Engineer: Which surface does this 85-residue minibinder cover? The target is a core-binding (CB) domain-containing protein from Bacillota.

Target: MIHKIDYQLDDFLNYCKEKNLSLKTIASYEQTLRLFIRYLYDTYKIVDAKDVKEDMIRNYIRYLQERGKYTITADERTKMINFPDNREDYGKKISVATINNYLRNIKVFFNFLVEFREIRNNPTKKNKSIKTGKKVS

Starting binder: MVDLEKLRKAALELAKKYGLEDKLKDIFEYDGDVYVQLGGLPINLTNSFAARLVARKKGDEPGYESTLEFLREIMANPDEFYPDQ

Folding the sequences together gives this model.
Amino acid sequence: MIHKIDYQLDDFLNYCKEKNLSLKTIASYEQTLRLFIRYLYDTYKIVDAKDVKEDMIRNYIRYLQERGKYTITADERTKMINFPDNREDYGKKISVATINNYLRNIKVFFNFLVEFREIRNNPTKKNKSIKTGKKVS
Amino acid sequence: MVDLEKLRKAALELAKKYGLEDKLKDIFEYDGDVYVQLGGLPINLTNSFAARLVARKKGDEPGYESTLEFLREIMANPDEFYPDQ
Repeated sequence: MIHKIDYQLDDFLNYCKEKNLSLKTIASYEQTLRLFIRYLYDTYKIVDAKDVKEDMIRNYIRYLQERGKYTITADERTKMINFPDNREDYGKKISVATINNYLRNIKVFFNFLVEFREIRNNPTKKNKSIKTGKKVS
Repeated sequence: MVDLEKLRKAALELAKKYGLEDKLKDIFEYDGDVYVQLGGLPINLTNSFAARLVARKKGDEPGYESTLEFLREIMANPDEFYPDQ
């Protein structure tokens, strides 16, 4: 099923194309944001970007830290057959740098939605990059 | 529906050409779409905005040839499609 948030993402990707961003940049935005949108539907039944809240984004980042690299994979039997020598890192943790890249792409998407008045409030304003060490205050 | 077995064979040949044999994790079907996985996130080769851009540049609808071209673009520039993990 195609939800409104999928059309909102397509609008963003089309805007990126109109700005002459490369296929590589557009594909990077698309893959990270479709993963996020799938998480929002699976976890919160979100179908419209206007309903995304700050805590959902914070929970997504924690989900990525806990779950590991792969959220869409082949059936387990198929993984045993297709390229079996290359599966050792399935389930391993995503690097902090990769998670921060995902967060940056999410921020860019919501900034677009606010700028073009698709949504009123930007739920990403308080999300900060993950540091390698904890802040002590 | 793209012929998955044919695409997997072509993907392996492309991976050999670009020195990416160790990075090619899977070519798989999920929910009717075909994905390649070279890193942490799979890329939808058959039903994505990026896949449609590749098909439109060739004047074609998405199909096996445009899917193969998209896969070639990915493998020629893997670092830009799969940021540091």

Analyst: It covers a helical face that includes target L13, L23, I26 and L35, and reaches across to target I72, N82 and T98. All structures and binding outcomes here are computed, not measured.

Engineer: In round one, is L to R at position 41 likely to harm binding?

Analyst: Yes, it is predicted to be very harmful. Binder L41 sits in a loop against target Q31, T32, L35 and Y102. With arginine, no reliable binding arrangement emerges. That partly hydrophobic site probably resists a long, charged side chain.

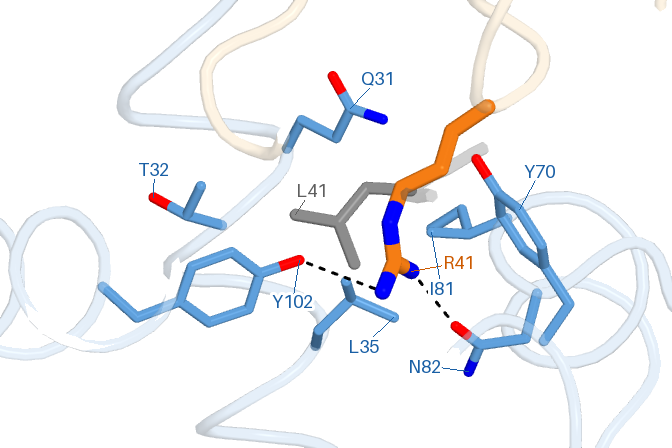
L to R at position 41, with the old side chain gray, the new one orange, and target Q31, T32, L35 and Y102 blue. Throughout, dashed lines are the polar contacts of just the one model drawn; some don't hold up in repeat predictions, and the text doesn't count them.

Engineer: Does Y to E at position 30 make it bind more tightly or more loosely?

Analyst: More loosely, as modelled. This first-strand tyrosine hydrogen-bonds to target R38 and lies against R38 and I72. Glutamate forms a salt bridge with R38, which apparently cannot repay the lost ring packing.

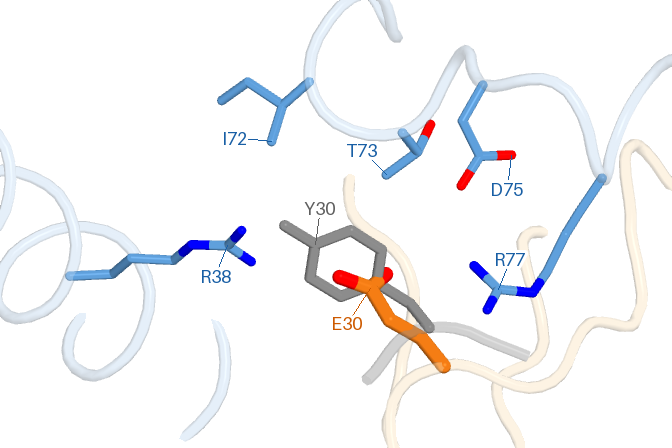
Y to E at position 30, near target R38 and I72.

Engineer: How does D to Q at position 84 rank against the incumbent, our best design so far?

Analyst: Below it in predicted binding. Binder D84, in the tail, hydrogen-bonds through its backbone to target T98, and the variant cannot be placed with confidence. Glutamine has the same backbone, so that contact doesn't explain the loss.

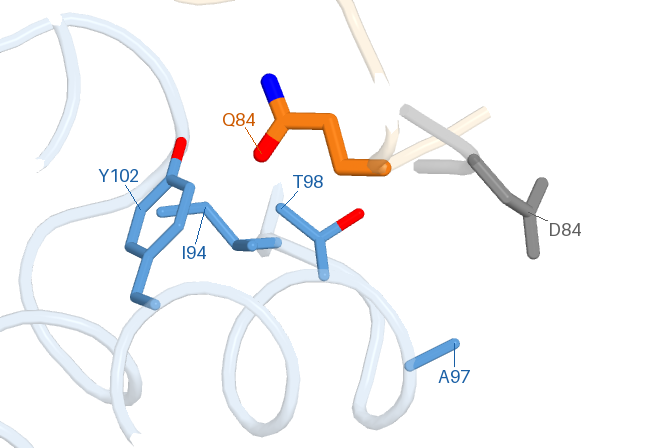
D to Q at position 84, overlaid on the earlier pose beside target A97 and T98.

Engineer: Could F to M at position 49 cost the binder some grip?

Analyst: Yes, the predicted grip loosens sharply. Binder F49, on the second helix, nestles among target L13, N14, K17 and I26, with a backbone hydrogen bond to E30. Methionine yields no convincing complex, suggesting that a flexible hydrophobic chain cannot replace the broad ring.

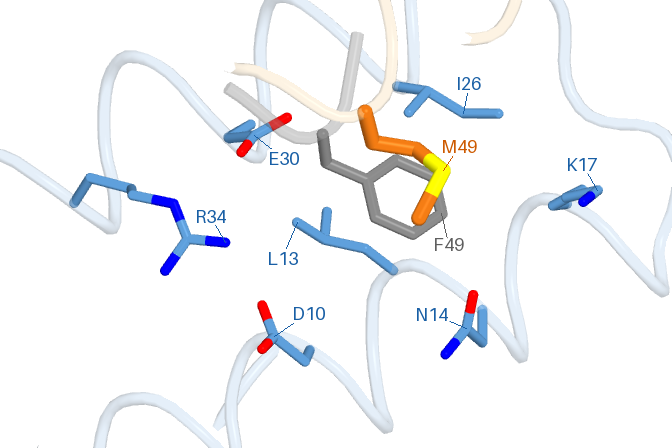
F to M at position 49, among target L13, N14, K17 and I26.

Engineer: Is V to I at position 54 likely to hurt?

Analyst: Yes, weaker binding is expected. This second-helix valine only grazes target L23, while the larger isoleucine rests against it. The added contact leaves the decline unexplained.

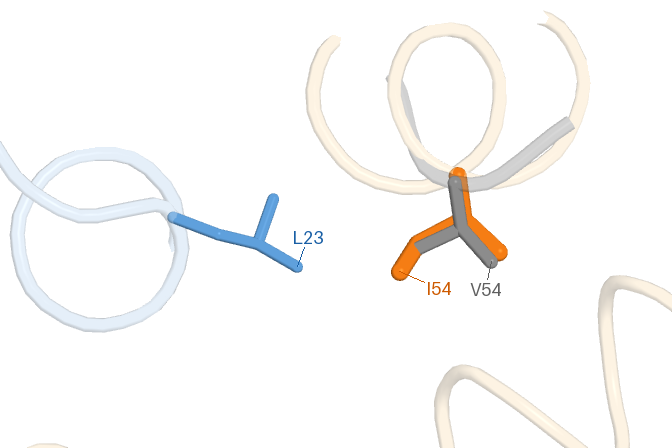
V to I at position 54, beside target L23.

Engineer: Is binding tighter or looser with G to D at position 40?

Analyst: Far tighter, by prediction, so this becomes the incumbent. The loop glycine hardly reaches target Y70. Aspartate makes a salt bridge with target R67, hydrogen-bonds to Y102 and the Y70 backbone, and touches I94. Its carboxylate seems to engage polar partners that glycine leaves unused. Binder L41 also gains contact with target I72.

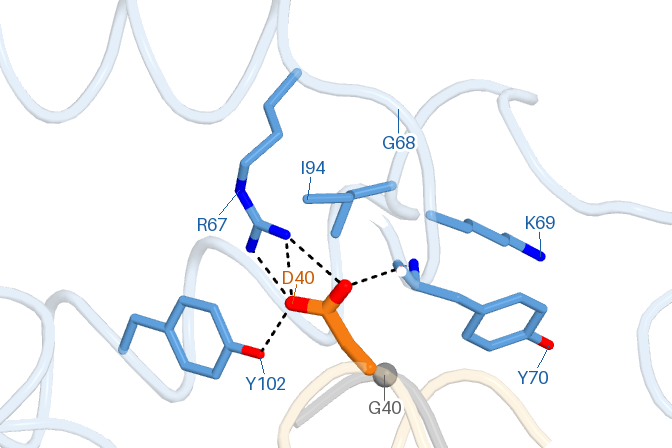
G to D at position 40, with target R67, Y70, I94 and Y102.

Engineer: With D40 carried forward, where does F to Q at position 49 rank?

Analyst: Far below the incumbent in computed binding. The ring that lies against target L13 and I26 is gone, and no dependable pose remains. Both methionine and polar glutamine fall short, which points to a need for aromatic shape.

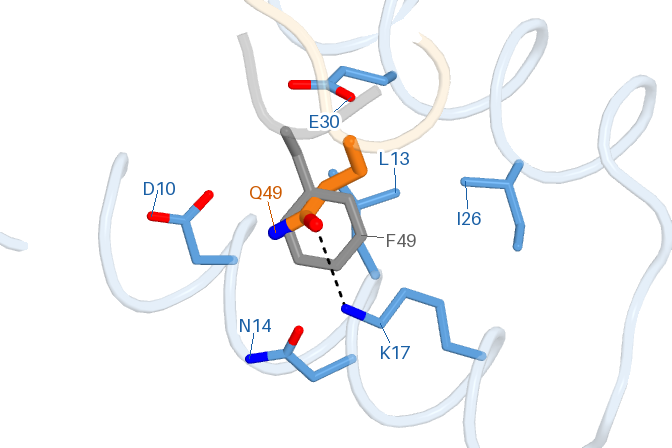
F to Q at position 49, among target L13, N14, K17 and I26.

Engineer: Could D to W at position 40 weaken the grip?

Analyst: Yes, the modelled grip loosens greatly. Tryptophan spreads across target L35, K69, Y70, I72, I94, T98 and Y102, but gives up the R67 salt bridge and both hydrogen bonds. Polar pairing appears to be worth more here than bulk.

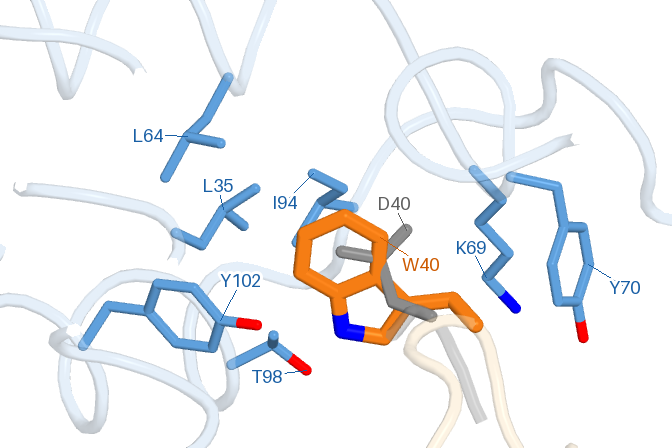
D to W at position 40, with target L35, Y70, I94 and Y102.

Engineer: Is Y to K at position 30 likely to be harmful?

Analyst: No, it is predicted to help greatly, and K30 joins D40 in the incumbent. In this background, both tyrosine and lysine touch target A74. Elsewhere, binder F81, P83 and D84 gain contacts with target L23, S28 and A97, respectively, while a few others go, including D40's bond to the target Y70 backbone. Given the glutamate result, positive charge may suit this spot, but no new salt bridge confirms that.

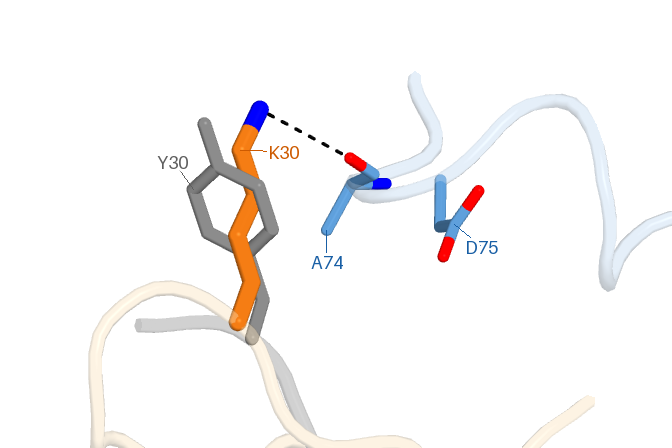
Y to K at position 30, near target A74 and D75.

Engineer: Does K to I at position 30 tighten or loosen binding?

Analyst: It loosens predicted binding considerably. Lysine rests on target A74, whereas isoleucine only skims A74 and R77. Binder D40 loses its links to target R67 and Y102, and binder E80 its salt bridge with target K24. The effect of this substitution seems to spread across the interface.

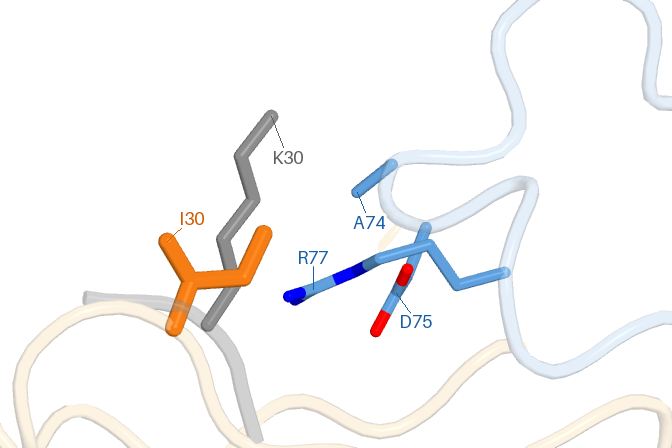
K to I at position 30, near target A74, D75 and R77.

Engineer: How should F to L at position 70 be ranked?

Analyst: Far below the incumbent in expected binding. Either side chain reaches target L23 from the third helix, but binder F81 loses L23 and binder F49 loses target K17, despite gains elsewhere. Phenylalanine may help position the surrounding contacts.

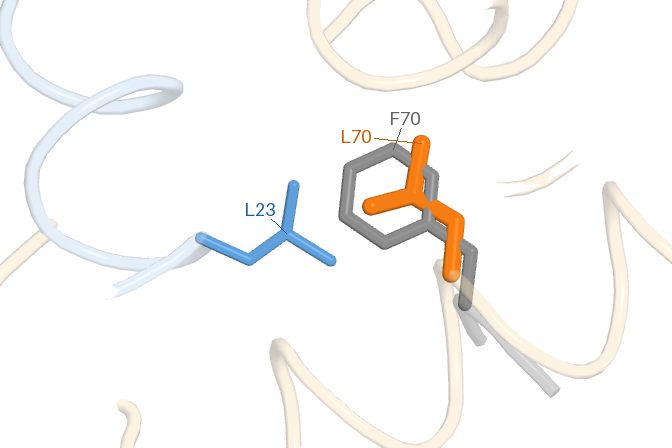
F to L at position 70, beside target L23.

Engineer: Could P to Y at position 42 cost some grip?

Analyst: Yes, a great deal in the prediction. The loop proline lies against target I72; tyrosine meets T71 instead, and the binder shifts. Binder E21 and L24 lose their backbone hydrogen bonds to target N86. Proline's compact, rigid ring plausibly keeps the loop aligned.

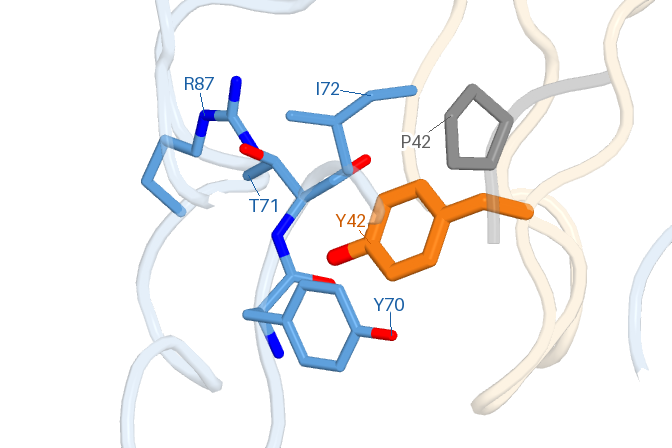
P to Y at position 42, near target T71 and I72.

Engineer: Is I to S at position 27 likely to damage binding?

Analyst: Yes, severe damage is predicted. Binder I27, on the first strand, makes a backbone hydrogen bond to target N82, and the serine variant has no trustworthy placement. Branched isoleucine favors strand structure, so it may hold that backbone in position.

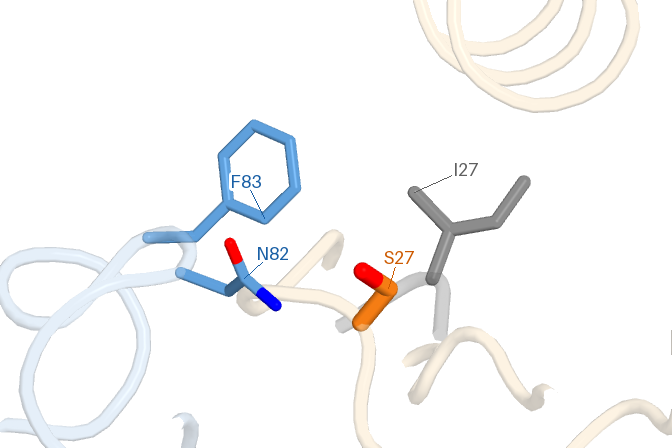
I to S at position 27, overlaid on the earlier pose beside target N82 and F83.

Engineer: Does D to P at position 26 give tighter or looser binding?

Analyst: Much looser, as computed. Binder D26 touches and hydrogen-bonds to target N82; proline keeps only the touch. Binder L12 and L24 also lose contact with target F83. Proline lacks both a carboxylate and a backbone NH, and may distort the strand.

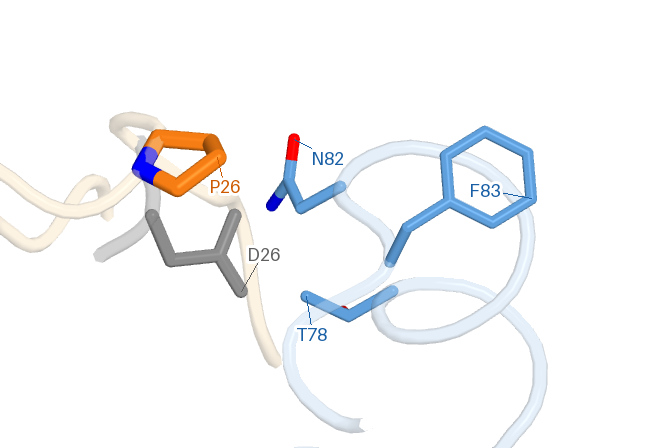
D to P at position 26, with target T78, N82 and F83.

Engineer: Where does D to L at position 26 rank?

Analyst: Far below the incumbent in predicted binding. Leucine also touches target N82 without hydrogen-bonding, and binder R8 loses its bond to N82, while binder E21 and K25 lose bonds to target N86. Leucine suits strands, so the missing polar group is the likelier common cause in these two rounds.

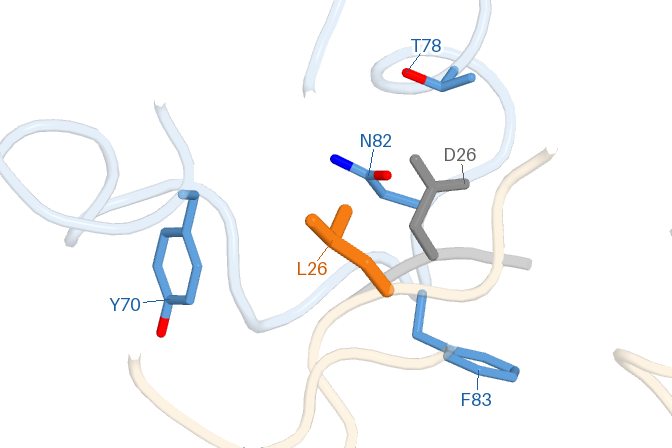
D to L at position 26, with target T78, N82 and F83.

Engineer: Could F to Y at position 28 loosen the grip?

Analyst: Yes, the computed grip weakens sharply. Both rings contact target A74 from the first strand, yet binder K25 loses target R87, and binder D40 its salt bridge with target R67. The local contacts don't show why one hydroxyl does so much.

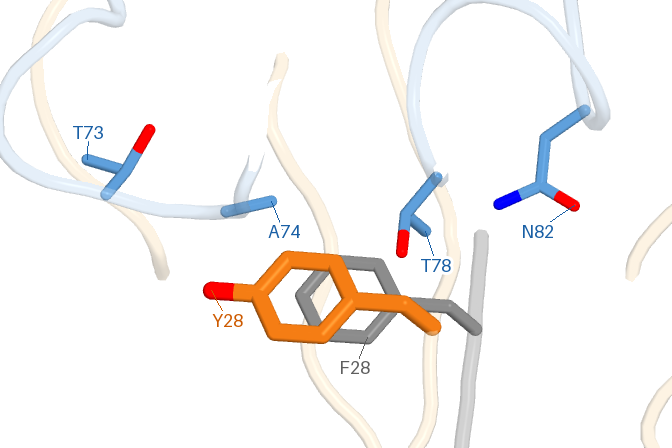
F to Y at position 28, near target T73, A74 and T78.

Engineer: Is I to N at position 43 likely to harm binding?

Analyst: Yes, the predicted harm is large. This loop isoleucine leans on target Q31, while asparagine hydrogen-bonds to it, and binder L41 loses target I72. The new bond may not offset the lost packing and the cost of stripping water from an amide.

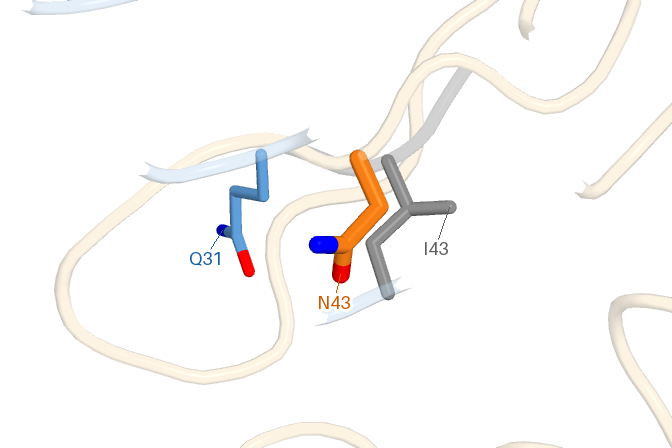
I to N at position 43, beside target Q31.

Engineer: With F to Y at position 70, does the binder hold more tightly or more loosely?

Analyst: Far more loosely, as modelled. The ring still meets target L23, but binder L12, P83 and D84 lose target F83, S28 and N101, respectively. As with leucine, retaining L23 is not enough, and the local cause is unclear.

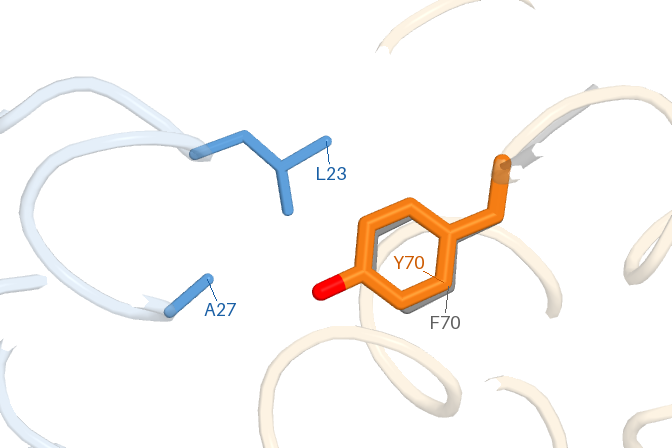
F to Y at position 70, near target L23 and A27.

Engineer: How does L to T at position 41 rank against the incumbent?

Analyst: Far below it in expected binding. Threonine keeps target Q31 and Y102 and adds a hydrogen bond to Y102, but loses T32, L35 and I72. Together with the arginine result, this suggests the site needs a nonpolar side chain with leucine's reach.

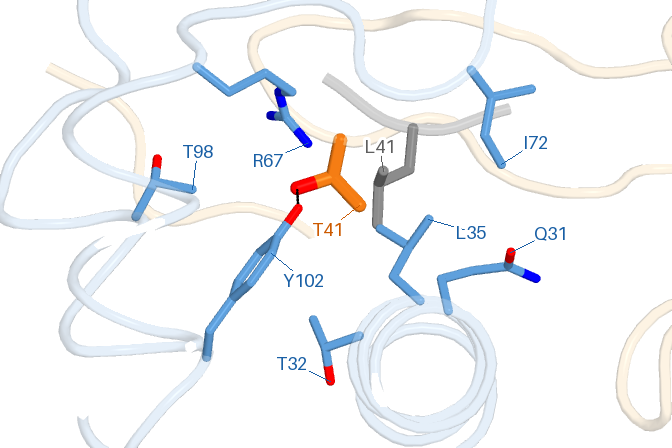
L to T at position 41, among target Q31, T32, L35, I72 and Y102.

Engineer: Which design comes out best overall?

Analyst: The one carrying G to D at position 40 and Y to K at position 30. It is predicted to bind far better than the start, with a confidently modelled interface.

Final binder: MVDLEKLRKAALELAKKYGLEDKLKDIFEKDGDVYVQLGDLPINLTNSFAARLVARKKGDEPGYESTLEFLREIMANPDEFYPDQ

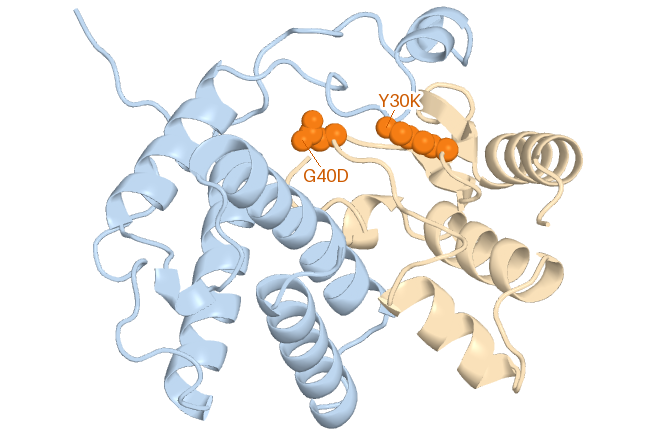
The final complex, with the target pale blue, the binder pale orange, and binder K30 and D40 as orange spheres.

Engineer: What does this target want from a binder?

Analyst: The predictions favor aspartate at binder position 40, pairing with target R67 and Y102, and lysine at 30, beside target A74. They favor nonpolar packing from binder L41, P42 and I43 around target Q31, L35 and I72, and phenylalanines at 49, 70 and 28, against target I26, L23 and A74, respectively. At target N82, they prefer binder D26 for its side-chain hydrogen bond and I27 for its backbone one.

They argue against replacing those phenylalanines, even conservatively, putting a bulky ring at 40 or 42, or trading packing for a polar group at 41 or 43. Binder V54 and D84 also outrank their tested replacements. An added contact is a poor guide to predicted binding unless the wider interface holds too.